Mutating a minibinder against an FMN dependent NADH:quinone oxidoreductase

The target is the FMN dependent NADH:quinone oxidoreductase from an unclassified Oleiphilus.

Target sequence: MSLNILSLSASVQGDQSTSRMLANELITKLTEKAGAAKVSERDVSNNDIALVTGAHVGAFYTPAEERSDEQNALLEQSDALLAELKEANTLVVATPMYNFGIPASLKAWVDMICRVGETFRYTENGPEGLLNIDTMYLVVATGGAPVGSAVDFVVPYMKQVASFIGIEHVEVIAADRMNVDADASLKKAREELSEIVQKA

Starting binder sequence: MEERVEELKRVVEYLRRWYRGEKKSGASKAFLEEFKFPVRYYKDEFEIILRKNPDSEEVKKLIKFLDEFREEIES

The predicted pose of the binder on its target:
């Protein structure tokens, strides 16, 4: 089975990032189970992804053959991000929780890839996702907030994005409450990781 | 071409029903205003089709439908 992973990471902590570390462990184990994988990496923490503007939305909602040269130039970054995403059959998202939600840099990525006619379309039965990604693995690290609690706006948000773009299966690996008991949090996260890989 | 127009017709009719359902359910003005984006998108799609088939009365009606839908959103 051909495994094509896009590894998307958002932590500003670089090599110190718990979510990056666990995502790398996950990718290693998924690759071992599949025998081989193509892994493409996208780090959004460097803030290279522009924030969506009114001009971007105007271009997104202009059919491709009607776009001006300026609109086509404006969409070059979004088109490149889409190309990475469309080549993948597996999406690994490694993110911290910042202020109860996803980092602004990851939100910038989300905004650049939610494109009418590319990652979703409208149908007579509502929006329908267009991606052929089998599974999103969401690797979340938090300091104090429990993943799945009423203050977690990371996991529900990312599940909604996944559904919107056509990813029906989302698996969550949580290293939550790292500021409370890091060893316990990592042990739980690695148990979740092992269970998820076993059923993959 | 006619299959494409029938598909798009069903889509824009659904969008308008969705809009009206959300409005009836008390959705915010900000959320309701977002319907302008797909309305513009599909109007442009129908105008492309009309340039290829200038005599299509069905496509002219669908463009008018979308103009009326946009006016409904703006009202």

All structures here are modeled, and every verdict on binding is a prediction drawn from the modeled interface, not a measurement.

1. What does I48→K do, given that this isoleucine in the binder's second helix rests against target P63, E65 and E66? Predicted binding is weaker than for the starting design, which remains the baseline. No reliable bound arrangement emerges. Lysine might seem to suit two glutamates, but the fit of isoleucine probably matters more here than charge.

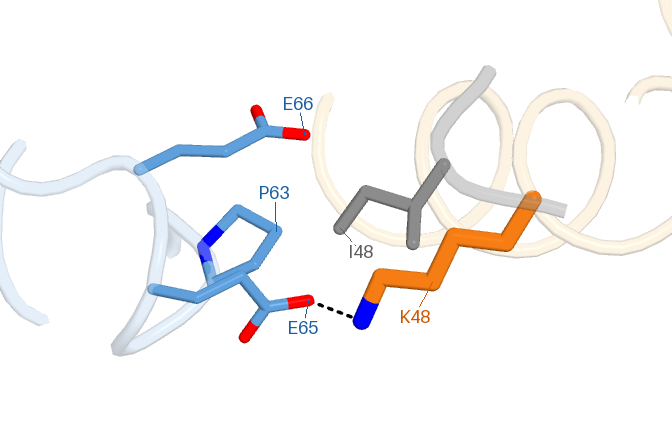
I48→K beside target P63, E65 and E66, with the old side chain in gray, the new one in orange and target residues in blue. Only one of the repeated predictions is pictured each time, with dashes for its possible hydrogen bonds; only those that persist from model to model count as bonds in the text.

2. How does I48→L fare at the same contact with target P63, E65 and E66? The calculation disfavors this candidate and cannot place it with confidence. Leucine matches isoleucine in size and is also nonpolar, so the position of the branch seems to matter.

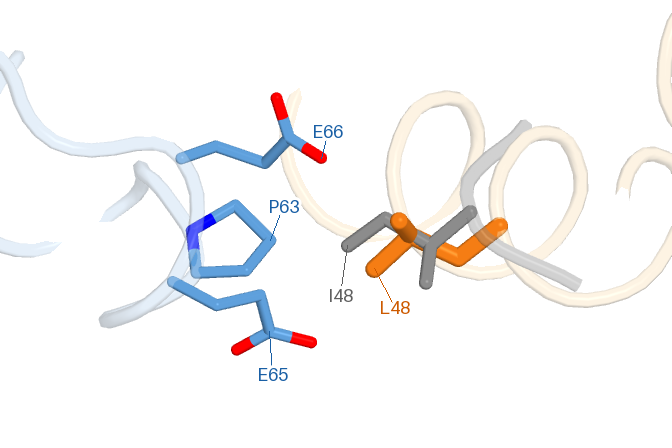
I48→L with target P63, E65 and E66.

3. What follows from V11→N, where the first helix meets target Y122 and T123? The candidate is predicted to bind more weakly, and its position on the target is uncertain. A polar amide is probably a poor substitute for valine's compact, nonpolar surface.

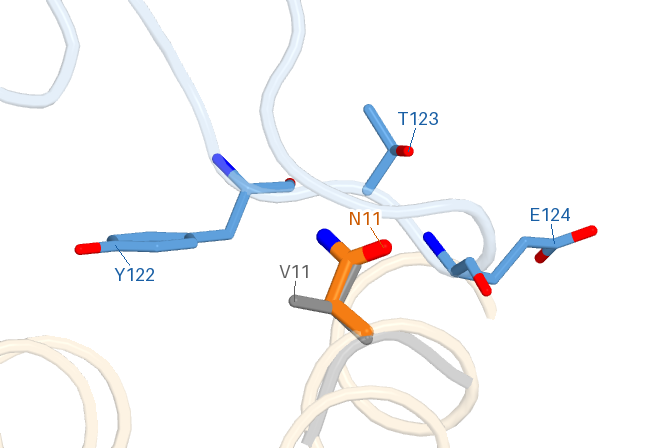
V11→N, overlaid on the baseline's pose, with target Y122, T123 and E124.

4. What about D44→G, which removes a second-helix side chain lying against target P63? Predicted binding is stronger, and this candidate becomes the baseline. Glycine only grazes P63, while binder R40 gains contact with target G58. Removing aspartate may let the helix settle differently, or relieve repulsion from the acidic patch at target E65 and E66.

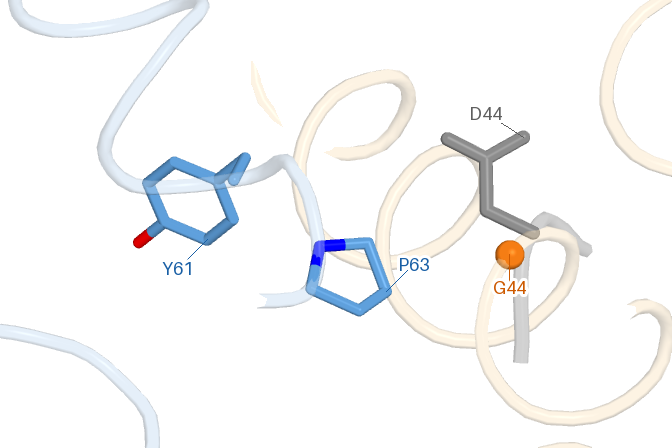
D44→G with target Y61 and P63.

5. What happens with V11→Q + R51→H, altering both the valine on target Y122 and T123 and a second-helix arginine that forms a salt bridge with target E66? The pair is strongly disfavored by the calculation, with no dependable model of the complex. Poorer packing, loss of the charge pair or both could be responsible.

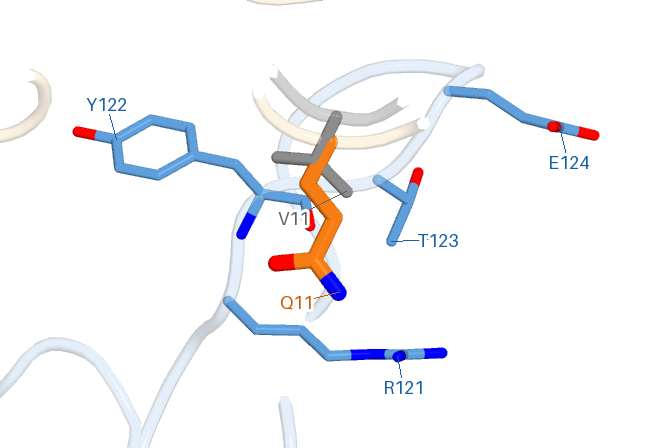
V11→Q with target R121, Y122, T123 and E124.

6. How does I48→A, trimming the side chain that meets target P63, E65 and E66, compare with the baseline? Predicted binding is much weaker, and the binder's placement is unresolved. Alanine is probably too small for a patch that appears to need isoleucine's particular shape.

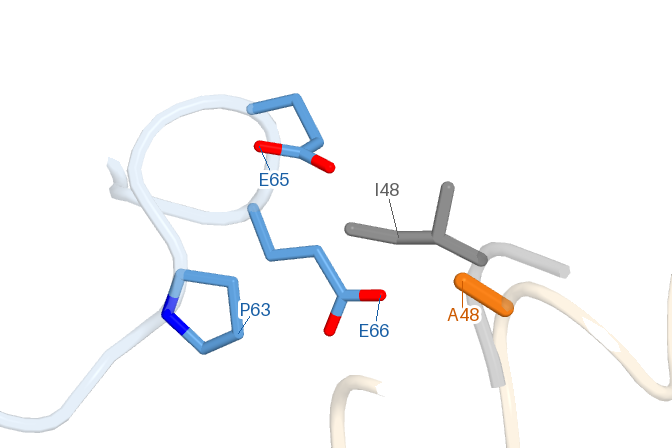
I48→A with target P63, E65 and E66.

7. What if V11→Y puts an aromatic ring where valine touches target Y122 and T123? This candidate is predicted to bind far more weakly, and its contacts cannot be trusted. Taken with the earlier mutations here, the result suggests a snug site suited to a small, nonpolar side chain.

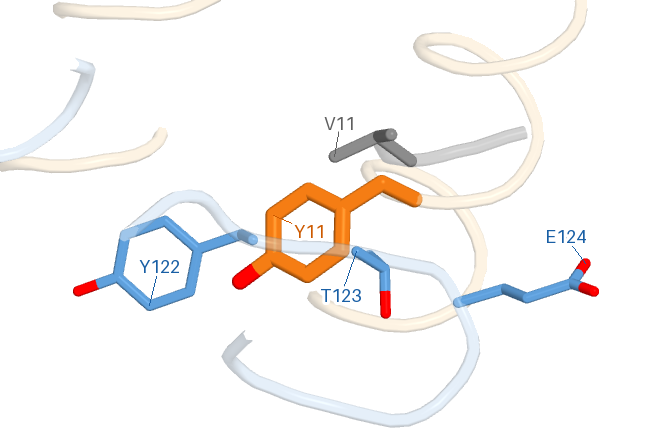
V11→Y with target Y122, T123 and E124.

8. What is the effect of Y14→E, replacing a first-helix tyrosine that lies along target E124, N125 and G126? The calculation disfavors it. Glutamate keeps only the contact with E124, and bringing two negative charges together is a plausible cause of the decline.

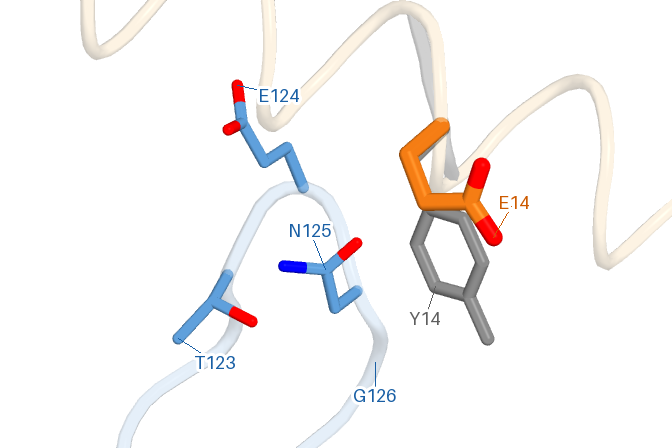
Y14→E with target T123, E124, N125 and G126.

9. How does V11→K + R40→K fare, when the valine contacts target Y122 and T123, and the second-helix arginine touches target G58 and hydrogen bonds to T62? Predicted binding is far weaker, with no convincing bound arrangement. The other results at position 11 cast suspicion on the long, charged lysine there, although neither mutation is tested alone.

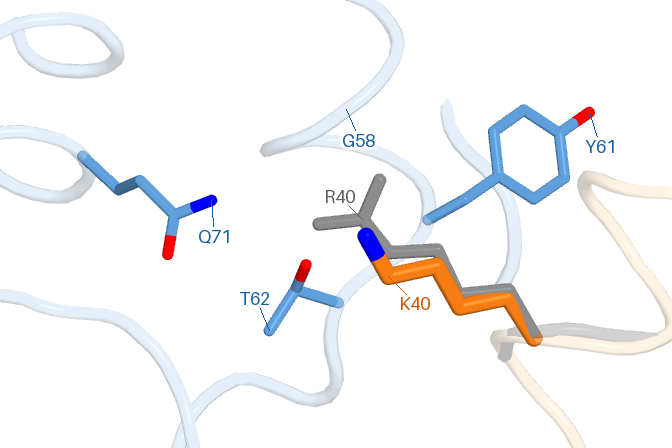
R40→K, overlaid on the baseline's pose, with target G58, Y61, T62 and Q71.

10. What does E47→R do at a second-helix position with no lasting target contact? The candidate is predicted to bind much more tightly and becomes the baseline, keeping G44. Arginine lies against target E66 and forms a salt bridge with it. The gain likely comes from exchanging a negative charge near an acidic patch for a positive side chain long enough to reach it.

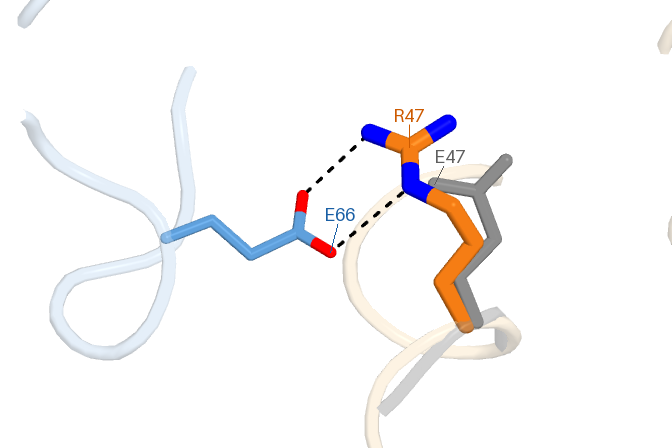
E47→R with target E66.

11. What about R10→H, where the first-helix arginine both rests on target E124 and forms a salt bridge with it? Predicted binding is weaker. Histidine still touches E124, but it is shorter and mostly uncharged at neutral pH. The salt bridge disappears, which probably explains the difference.

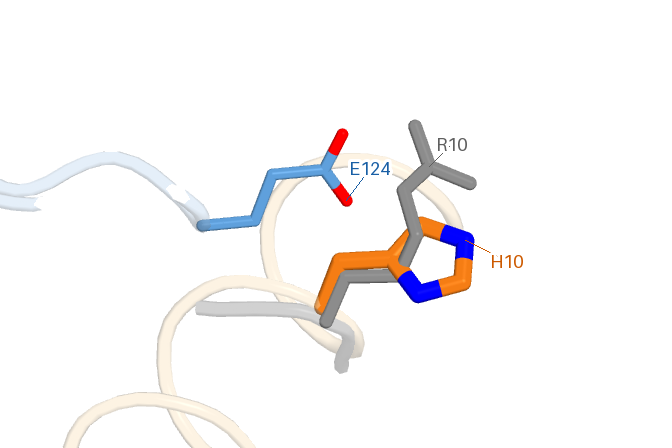
R10→H with target E124.

12. What comes of R40→L, given the arginine's contact with target G58 and hydrogen bond to T62? Predicted binding is essentially unchanged, so the baseline keeps arginine. Leucine leans on target Y61 instead, and binder Y41 loses contact with target T62. The new packing may offset the losses, or position 40 may simply contribute little.

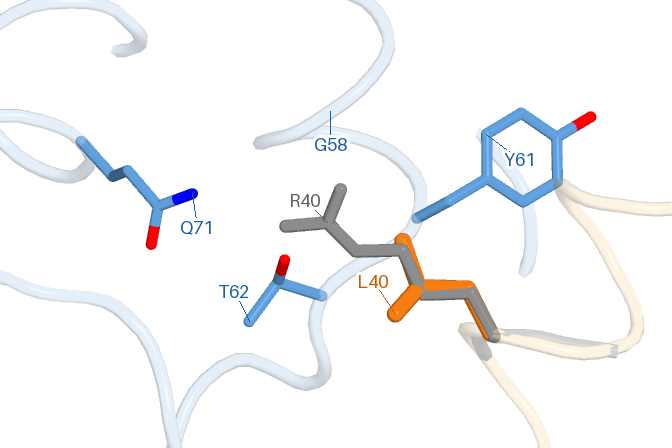
R40→L with target G58, Y61, T62 and Q71.

13. How does the binder respond to L15→D, at a first-helix leucine that sits against target Y122? The calculation strongly disfavors this candidate and leaves its placement in doubt. Short, charged aspartate would likely lose the nonpolar contact with the ring and be costly to shield from water.

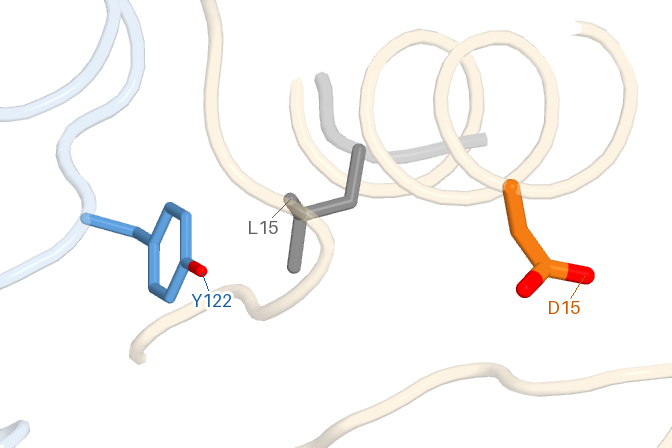
L15→D, overlaid on the baseline's pose, with target Y122.

14. What happens when Y42→I changes the tyrosine that meets target Y122 from the second helix? The candidate is predicted to bind more weakly. Isoleucine makes no consistent target contact, and binder L15 and W18 also lose touch with Y122. The ring at position 42 therefore seems to help hold a whole cluster around that target residue.

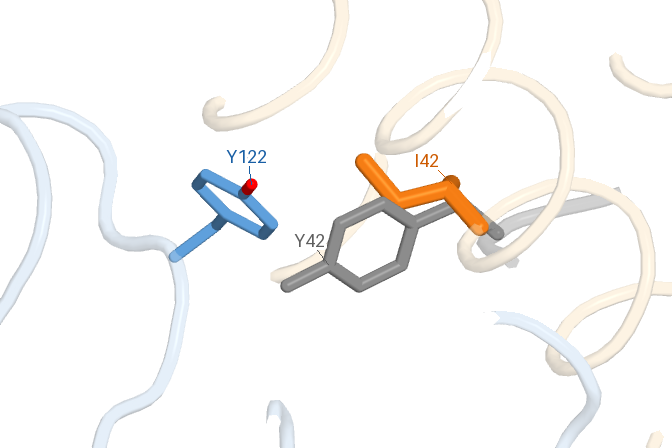
Y42→I with target Y122.

15. What follows from Y14→G + R40→N, replacing the tyrosine along target E124, N125 and G126 and the arginine at target G58 and T62? The pair is favored by the calculation and joins G44 and R47 in the baseline. Glycine just brushes target E124, and asparagine hardly reaches target Y61. These contacts do not explain the gain, and neither mutation can be credited alone. The tyrosine is dispensable in this combination, which fits the idea that charge is the trouble with Y14→E.

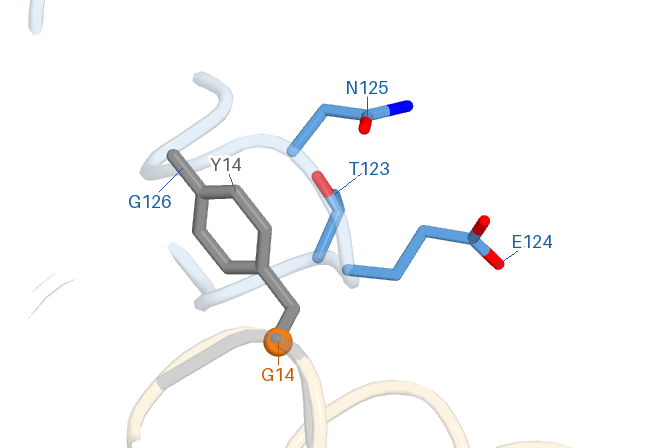
Y14→G with target T123, E124, N125 and G126.

16. What does E6→K do, reversing a first-helix charge that has no persistent contact with the target? Predicted binding stays about the same, and the mutation is not kept. Lysine also makes no lasting contact, so the position is probably too far from the interface to matter much.

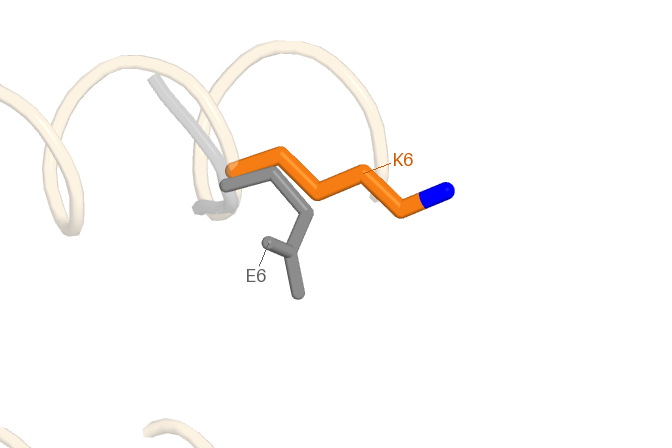
E6→K, with no target residue near enough to be drawn.

17. How does F37→I fare, where the second-helix phenylalanine lies against target V57 and Y61? Predicted binding is much weaker, and the baseline stands. Isoleucine keeps Y61 but loses V57, and farther along the helix binder R47 loses its packing against target E66. The ring probably spans a gap that isoleucine cannot, helping to seat the whole helix.

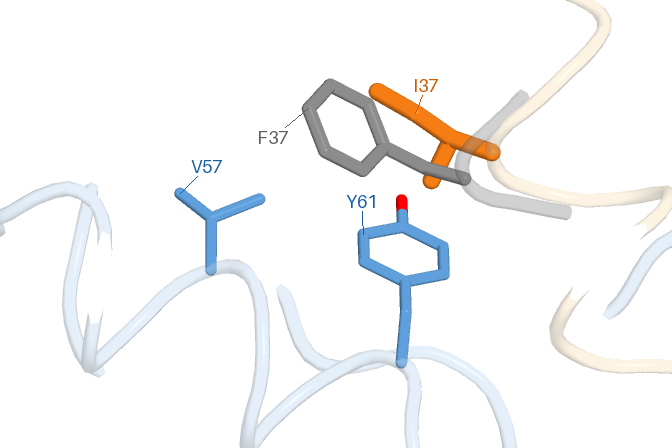
F37→I with target V57 and Y61.

The best design overall is candidate 15, which carries Y14→G + R40→N + D44→G + E47→R. It is predicted to bind much more tightly than the starting design, and its interface is modeled with confidence.

Final binder sequence: MEERVEELKRVVEGLRRWYRGEKKSGASKAFLEEFKFPVNYYKGEFRIILRKNPDSEEVKKLIKFLDEFREEIES

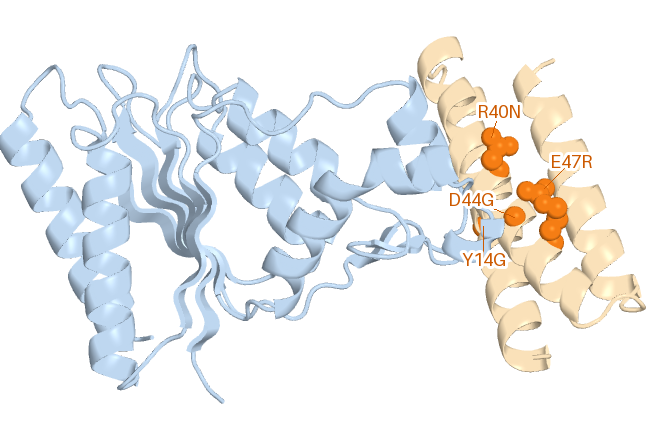
The whole final complex, with the target in pale blue, the binder in pale orange and the side chains that differ from the start as orange spheres.

What does this target want from a binder? The predictions favor closely fitted nonpolar contacts in two areas. Around target Y122, they favor a small valine at binder position 11, leucine at 15 and an aromatic ring at 42. Along the target stretch from V57 to E66, they favor phenylalanine at binder position 37 and isoleucine at 48. Binder W18, P38, Y41 and E45 also line these areas, and binder E7 pairs with target R121, but these positions are untested.

The predictions also favor arginines facing the target's glutamates: binder R10 at target E124, and binder R47 at target E66. Binder R51 pairs with E66 too, though its own contribution is not isolated. Glycine is preferred to aspartate at binder position 44, while glycine at 14 and asparagine at 40 are supported only as a pair. The changes to avoid in the binder, by these calculations, are polar or bulky residues at 11, acidic ones at 14 or 15, loss of the charge at 10, isoleucine in place of the rings at 37 and 42, and even a modest change of shape at 48.